User: A tyrosine, second from the end of the chain, stands out in a site crowded with charged residues. The target is a PepSY domain-containing protein from Rhodospirillales, possibly just one domain of it.

Target: MRHLSSLALGLATLLAAGSAFASDDLCTGTGPTKTEAEVRALYEGQGYKIRKFETDDGCYEIKGTDAAGKKVEVYINPWTGEAVKTKTYN

Starting minibinder: MSLEDFREELEQLKEKAERARAKFERRASKATPEQRERFYSALNFHIGIIDYYLENGILPEDPEAMLRSLKSMLEYLKELVRSVP

Backbone model:
Amino acid sequence: MRHLSSLALGLATLLAAGSAFASDDLCTGTGPTKTEAEVRALYEGQGYKIRKFETDDGCYEIKGTDAAGKKVEVYINPWTGEAVKTKTYN
Amino acid sequence: MSLEDFREELEQLKEKAERARAKFERRASKATPEQRERFYSALNFHIGIIDYYLENGILPEDPEAMLRSLKSMLEYLKELVRSVP
Repeated sequence: MRHLSSLALGLATLLAAGSAFASDDLCTGTGPTKTEAEVRALYEGQGYKIRKFETDDGCYEIKGTDAAGKKVEVYINPWTGEAVKTKTYN
Repeated sequence: MSLEDFREELEQLKEKAERARAKFERRASKATPEQRERFYSALNFHIGIIDYYLENGILPEDPEAMLRSLKSMLEYLKELVRSVP
């Protein structure tokens, strides 16, 4: 006389305690970024002359001149290499 | 550093401070009264310095030192934003 043990199926609820970080950065993305060297080559190949290269708000930031010789600041998405914002000063 | 270059750096720093403000405001309901006071006091001081130079069109004696100080203040604003859950 022994009771058959019922296997209790435990419901494993994975609470994804979401560190749901909605990124507040100007530039966002997933996966590998392009390197500074790759981005320099891309923009210099378009005729940009890069005086400064910086990173902030998730973006690459270049300061220099564009192909027309206009003074610019370009905010570049590191994942795509595309400009998300350009300020021109000439 | 030219006056024009200094003004351009100030305008960029002002834009970044405005983004920090927007980030803080999205979290502001979760901030204590002390955290809100600290953030807006620091923000107003930071913007006040920038606007003083932009409005008067002047170059400080050491513009690069001024920019370093303003960048430190901006990093402090960003730290205050991060301190709110």

How are mutations in this binder judged?

Expert: Each candidate is compared with the best design so far, initially the starting one, which has no reliable pose. Structures and outcomes alike are computed, with no assay behind them.

User: Is Glu8Ile, in helix 1, worth pursuing for binding?

Expert: No, it is predicted to bind worse. It trades a charge for a branched hydrocarbon, but neither version docks convincingly, so contacts cannot explain the loss.

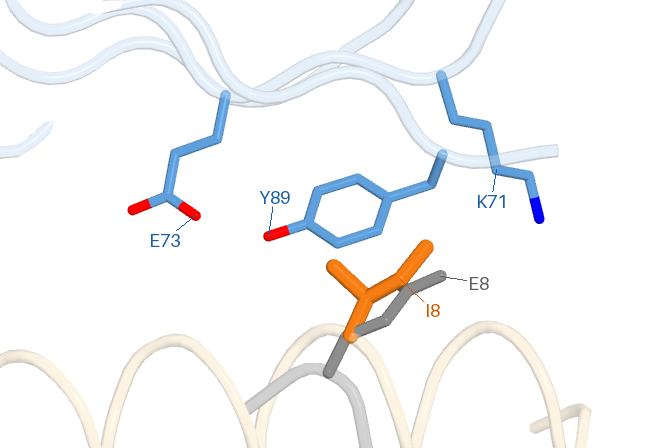
Glu8Ile near target Lys71, Glu73 and Tyr89, with the old side chain gray, the new one orange and target residues blue. The close-ups each come from a single predicted structure, whose polar contacts are dashed; a bond that most other predictions lack is treated as absent in the text.

User: Rate Gln12Arg/Lys23Arg, both in helix 1, as positive, negative or null for affinity.

Expert: Negative, most likely, by the predictions. The pose stays uncertain, and neither arginine can be blamed individually.

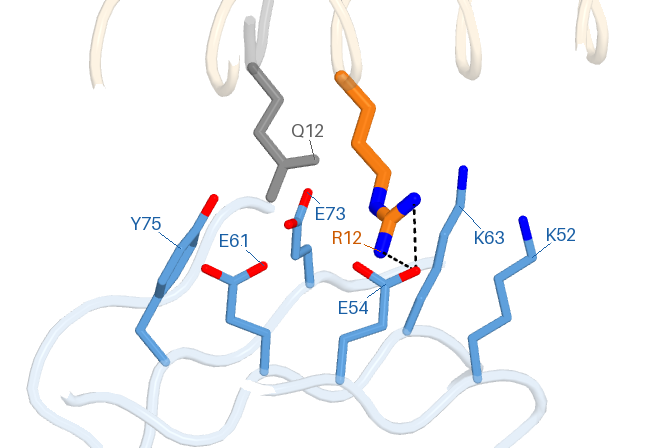
Gln12Arg with target Glu54, Glu61, Lys63 and Glu73.

User: Does Met73Gln, in helix 3, make this a better binder?

Expert: No, a worse one, as modelled. A greasy side chain turns polar, with no dependable interface to show why that matters.

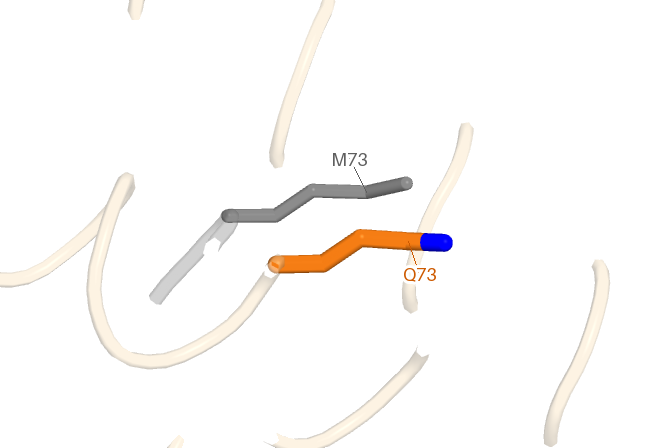
Met73Gln, with no target residue close enough to draw.

User: Is Lys16Leu, back in helix 1, worth pursuing?

Expert: No, weaker binding is expected. The helix gives up a positive charge, and the binder's placement remains unresolved.

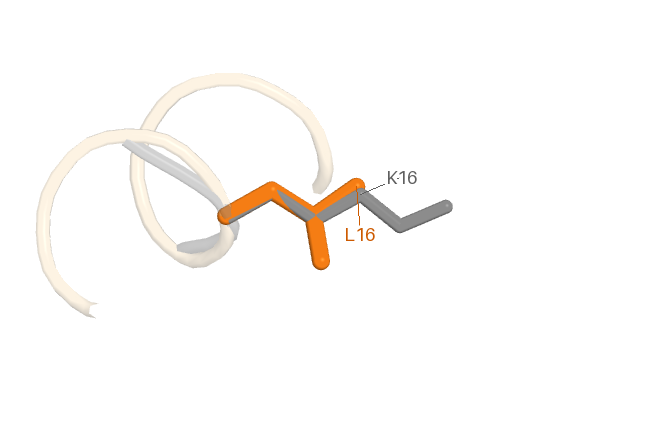
Lys16Leu, with the old binder laid onto the new pose and no target residue close enough to draw.

User: How does Glu9Met, in the same helix, rate for affinity?

Expert: It is predicted to be negative. An acid becomes a flexible nonpolar residue, again without trustworthy contacts to interpret.

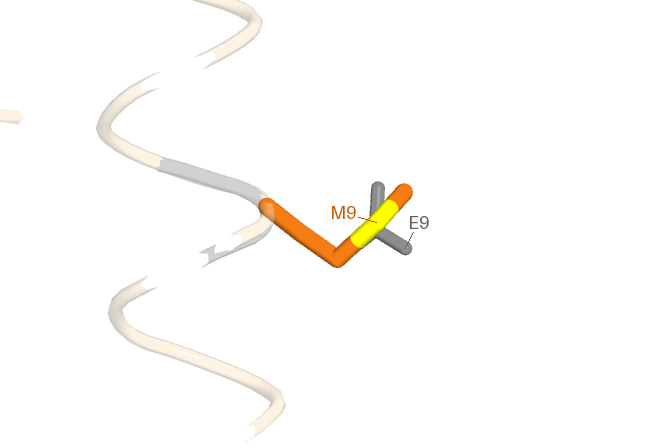
Glu9Met, with the old binder laid onto the new pose and no target residue close enough to draw.

User: Does Lys23Phe improve the binder?

Expert: No, it is computed to be worse. An aromatic ring in place of the amine brings no settled pose, so the starting design stays.

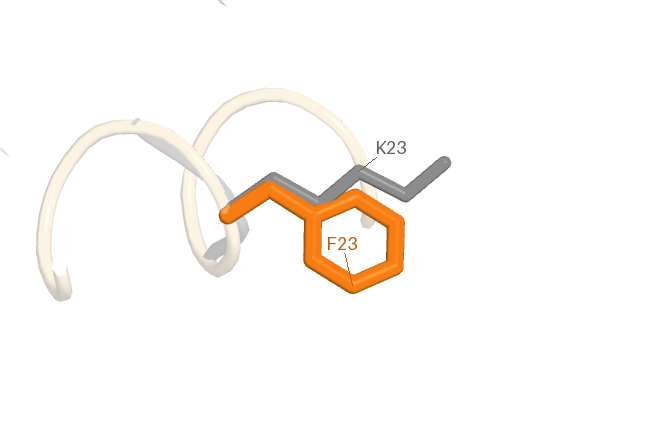
Lys23Phe, with the old binder laid onto the new pose and no target residue close enough to draw.

User: Is Arg26Gln, further along helix 1, worth pursuing?

Expert: Yes, it is predicted to bind better, and it gives the best design so far. The binder now has a credible pose, yet Gln26 makes no consistent contact with the target. The benefit may be indirect, perhaps from removing a long positive side chain, but the contacts don't establish that.

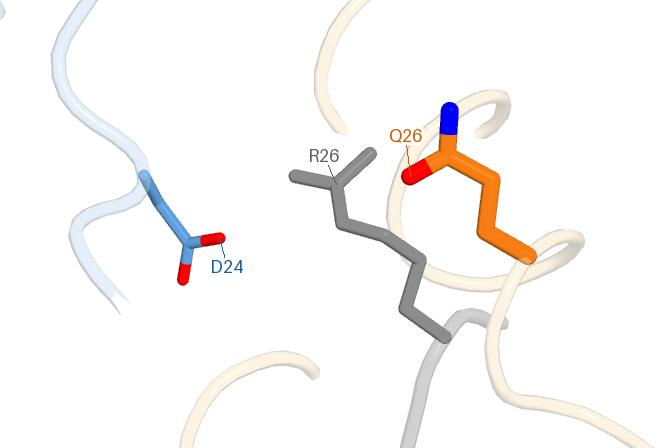
Arg26Gln with target Asp24.

User: With Gln26 in place, rate Lys23Arg on its own.

Expert: Null, most likely, in the model. Lys23 rests against the target's loop residue Asp24. Arginine keeps that contact and adds a salt bridge and a hydrogen bond to its backbone, but the extra bonds bring no clear gain. Lysine stays.

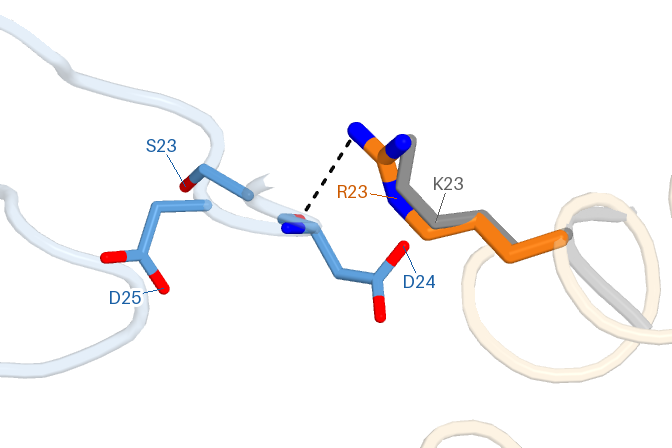
Lys23Arg with target Ser23, Asp24 and Asp25.

User: Does Glu15Ser, midway along helix 1, make a better binder?

Expert: No, a far worse one is predicted. Glu15 forms salt bridges with target Lys85 and Lys87 and packs against the latter. With serine, the reliable pose disappears. It has neither the charge nor the reach of glutamate, which suggests those pairings help anchor the helix.

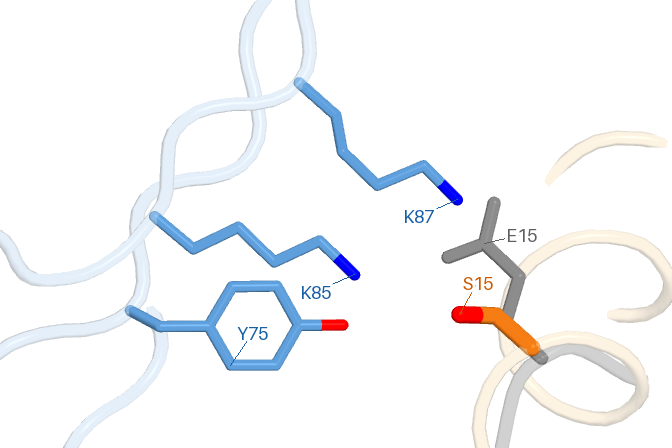
Glu15Ser with target Tyr75, Lys85 and Lys87.

User: Is Glu8Phe worth pursuing?

Expert: No, it is expected to bind far worse. Glu8 lies against target Lys71 and Tyr89 and pairs with the lysine's charge. Phenylalanine leaves no convincing pose. It removes the salt bridge, and its large, rigid ring may fit this spot poorly.

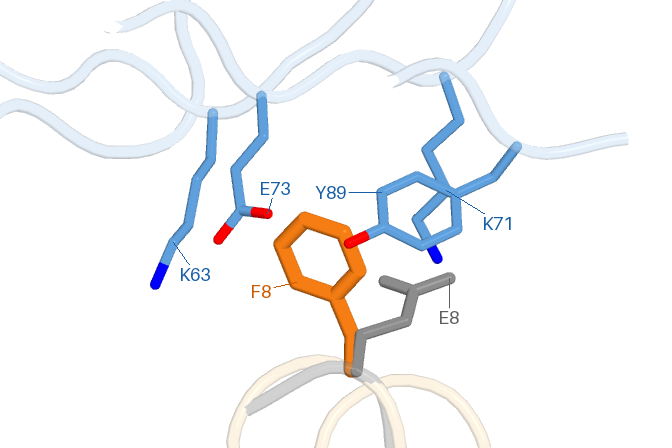
Glu8Phe laid onto the earlier design's pose, with target Lys63, Lys71, Glu73 and Tyr89.

User: How does Glu9Asp/Gln12Ser rate?

Expert: Positive, by prediction, and both mutations are carried forward. Asp9 keeps the glutamate's salt bridges to target Lys52 and Lys63 and adds Arg51. Gln12 hydrogen-bonds to target Glu61, Lys63 and Tyr75 and packs against Glu73, whereas Ser12 simply hydrogen-bonds to Glu73. The binder's Asp5 and Glu8 also gain salt bridges to target Arg51. Shorter side chains may let the helix settle better against the strands, though neither mutation can take the credit alone.

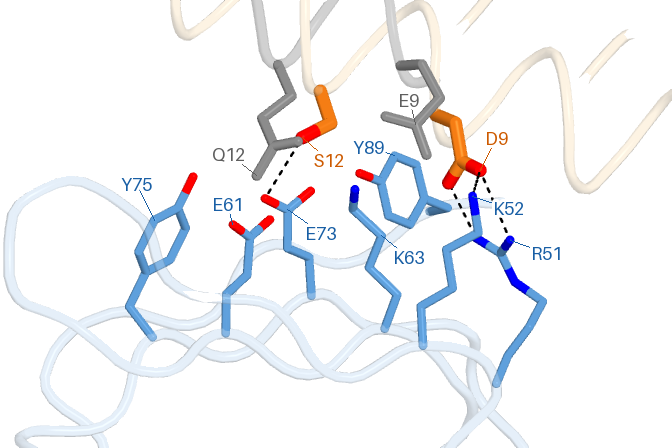
Glu9Asp/Gln12Ser with target Arg51, Lys52, Glu61, Lys63, Glu73 and Tyr75.

User: Does Asp5Glu/Lys23Arg improve on that?

Expert: No, it is modelled as about the same, and is not kept. Glu5 still touches target Arg51 but lacks the aspartate's salt bridge. Arg23 retains the lysine's contacts with target Asp24 and adds a salt bridge to Asp57, while binder Glu8 stops packing against target Lys71. The gains and losses may cancel.

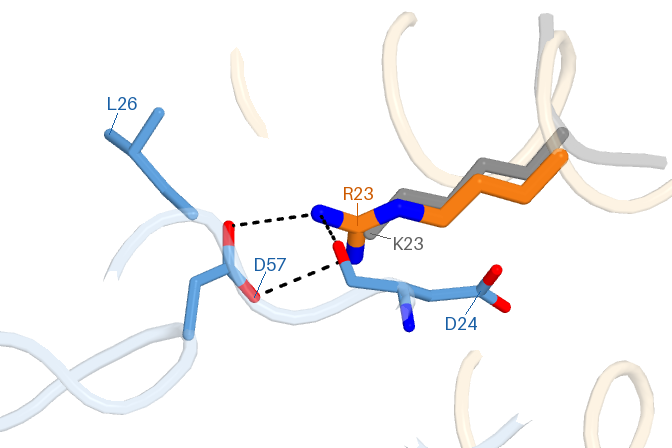
Lys23Arg with target Asp24, Leu26 and Asp57.

User: Is Lys23Arg alone worth pursuing in this background?

Expert: Not for binding, which is predicted to be essentially unchanged. Arginine again holds target Asp24 and reaches Asp57, while binder Glu15 loses its salt bridge to target Lys85. Either positive residue seems to suit these acidic loops, and lysine remains.

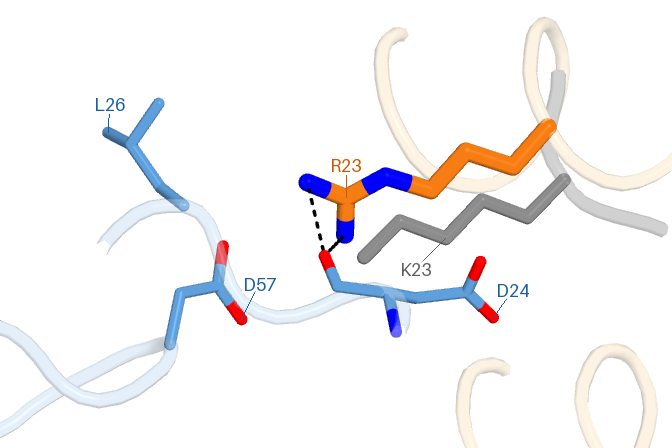
Lys23Arg with target Asp24, Leu26 and Asp57.

User: Rate Glu8Ile again, now alongside Asp9, Ser12 and Gln26.

Expert: Positive this time, as computed, making it the best design so far. Isoleucine gives up the glutamate's salt bridges to target Arg51 and Lys71 but still packs against Lys71 and Tyr89. A compact hydrocarbon plausibly suits the lysine's stem and the tyrosine's ring.

Other contacts shift too. Binder Ser12 gains a hydrogen bond to target Glu61, and binder Lys23 loses its backbone hydrogen bond to Asp24 while gaining a salt bridge to Asp57. Binder Asp9 now packs on target Lys63 instead of pairing with its charge, and binder Glu4 loses its salt bridge to target Lys71. Since the same mutation sets back the starting design, its value probably depends on the helix already being well placed.

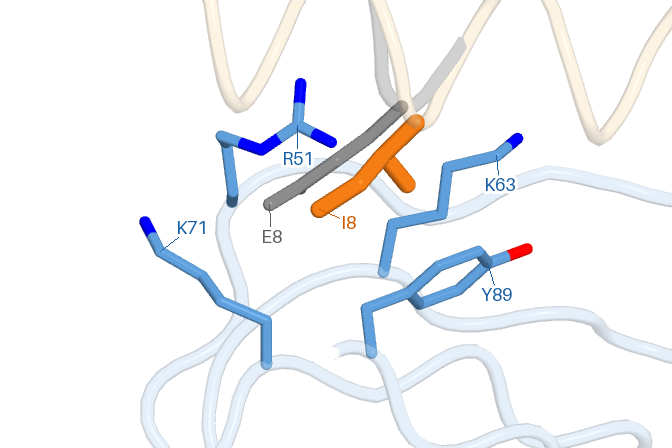
Glu8Ile with target Arg51, Lys63, Lys71 and Tyr89.

User: Does Ile8Arg/Arg19Lys make a better binder?

Expert: No, the prediction is far worse. Ile8's packing on target Lys71 and Tyr89 and Arg19's salt bridge to target Asp57 give way to an uncertain pose. Arginine at position 8 could be repelled by the target's basic residues, but the change at 19 may contribute as well.

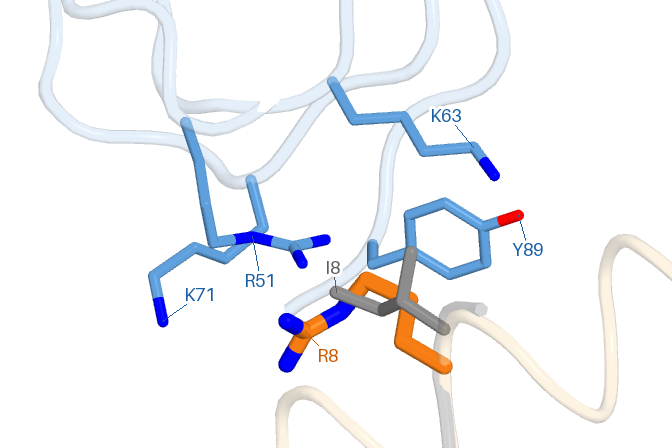
Ile8Arg with target Arg51, Lys63, Lys71 and Tyr89.

User: Is Ser12Arg/Gln26Lys worth pursuing?

Expert: No, it is expected to bind far worse. Ser12 hydrogen-bonds to target Glu61 and Glu73, and Gln26 only grazes target Asp24, whereas the candidate has no dependable pose. Arginine may be too bulky at 12 despite the nearby acids, and lysine restores a positive charge at 26. The two effects cannot be separated.

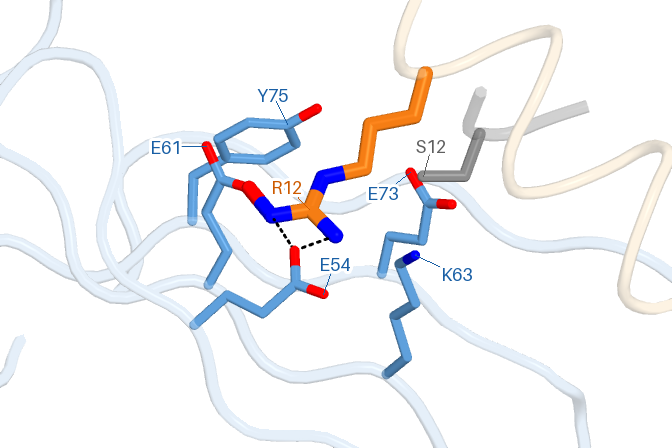
Ser12Arg with target Glu54, Glu61, Lys63, Glu73 and Tyr75.

User: Which design comes out best overall?

Expert: The one carrying Glu8Ile/Glu9Asp/Gln12Ser/Arg26Gln, which has a confident modelled interface and is predicted to bind far better than the start.

Final design: MSLEDFRIDLESLKEKAERARAKFEQRASKATPEQRERFYSALNFHIGIIDYYLENGILPEDPEAMLRSLKSMLEYLKELVRSVP

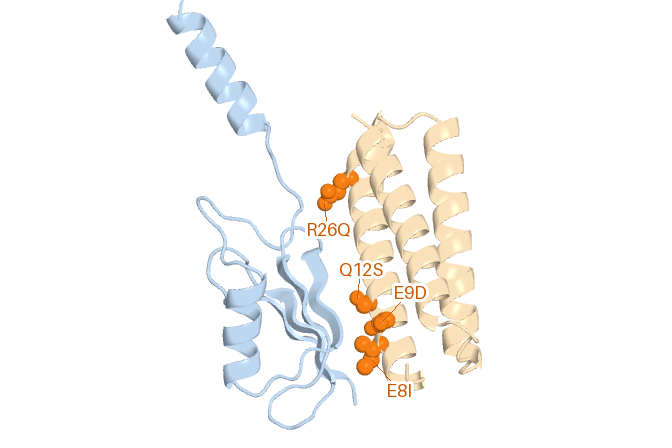
The final complex, with the target pale blue, the binder pale orange and side chains that differ from the start as orange spheres.

User: What does this target want from a binder?

Expert: The predictions favor a helix whose charges complement the target's strands and loops. Acids at binder positions 5 and 9 meet the target's basic patch around Arg51 and Lys52, and binder Glu15 holds target Lys85 and Lys87. Further along, binder Lys16 pairs with target Glu54, Asp56 and Glu61, while binder Arg19, Lys23 and Arg27 engage the loop acids Asp57 and Asp24. From helix 3, the binder's Glu64, Lys71 and Lys78 pair with target Lys52, Glu54 and Asp56, respectively.

Among these charges, the predictions favor isoleucine at position 8, against target Lys71 and Tyr89, once the rest of the helix is seated. They also favor a small polar residue at 12, together with aspartate at 9, and neutral glutamine at 26. They argue against serine at 15 and phenylalanine at 8 and, less certainly because those mutations come in pairs, against arginine at 8 or 12. Extra bonds are not enough in themselves: arginine at 23 adds them with no predicted gain in affinity.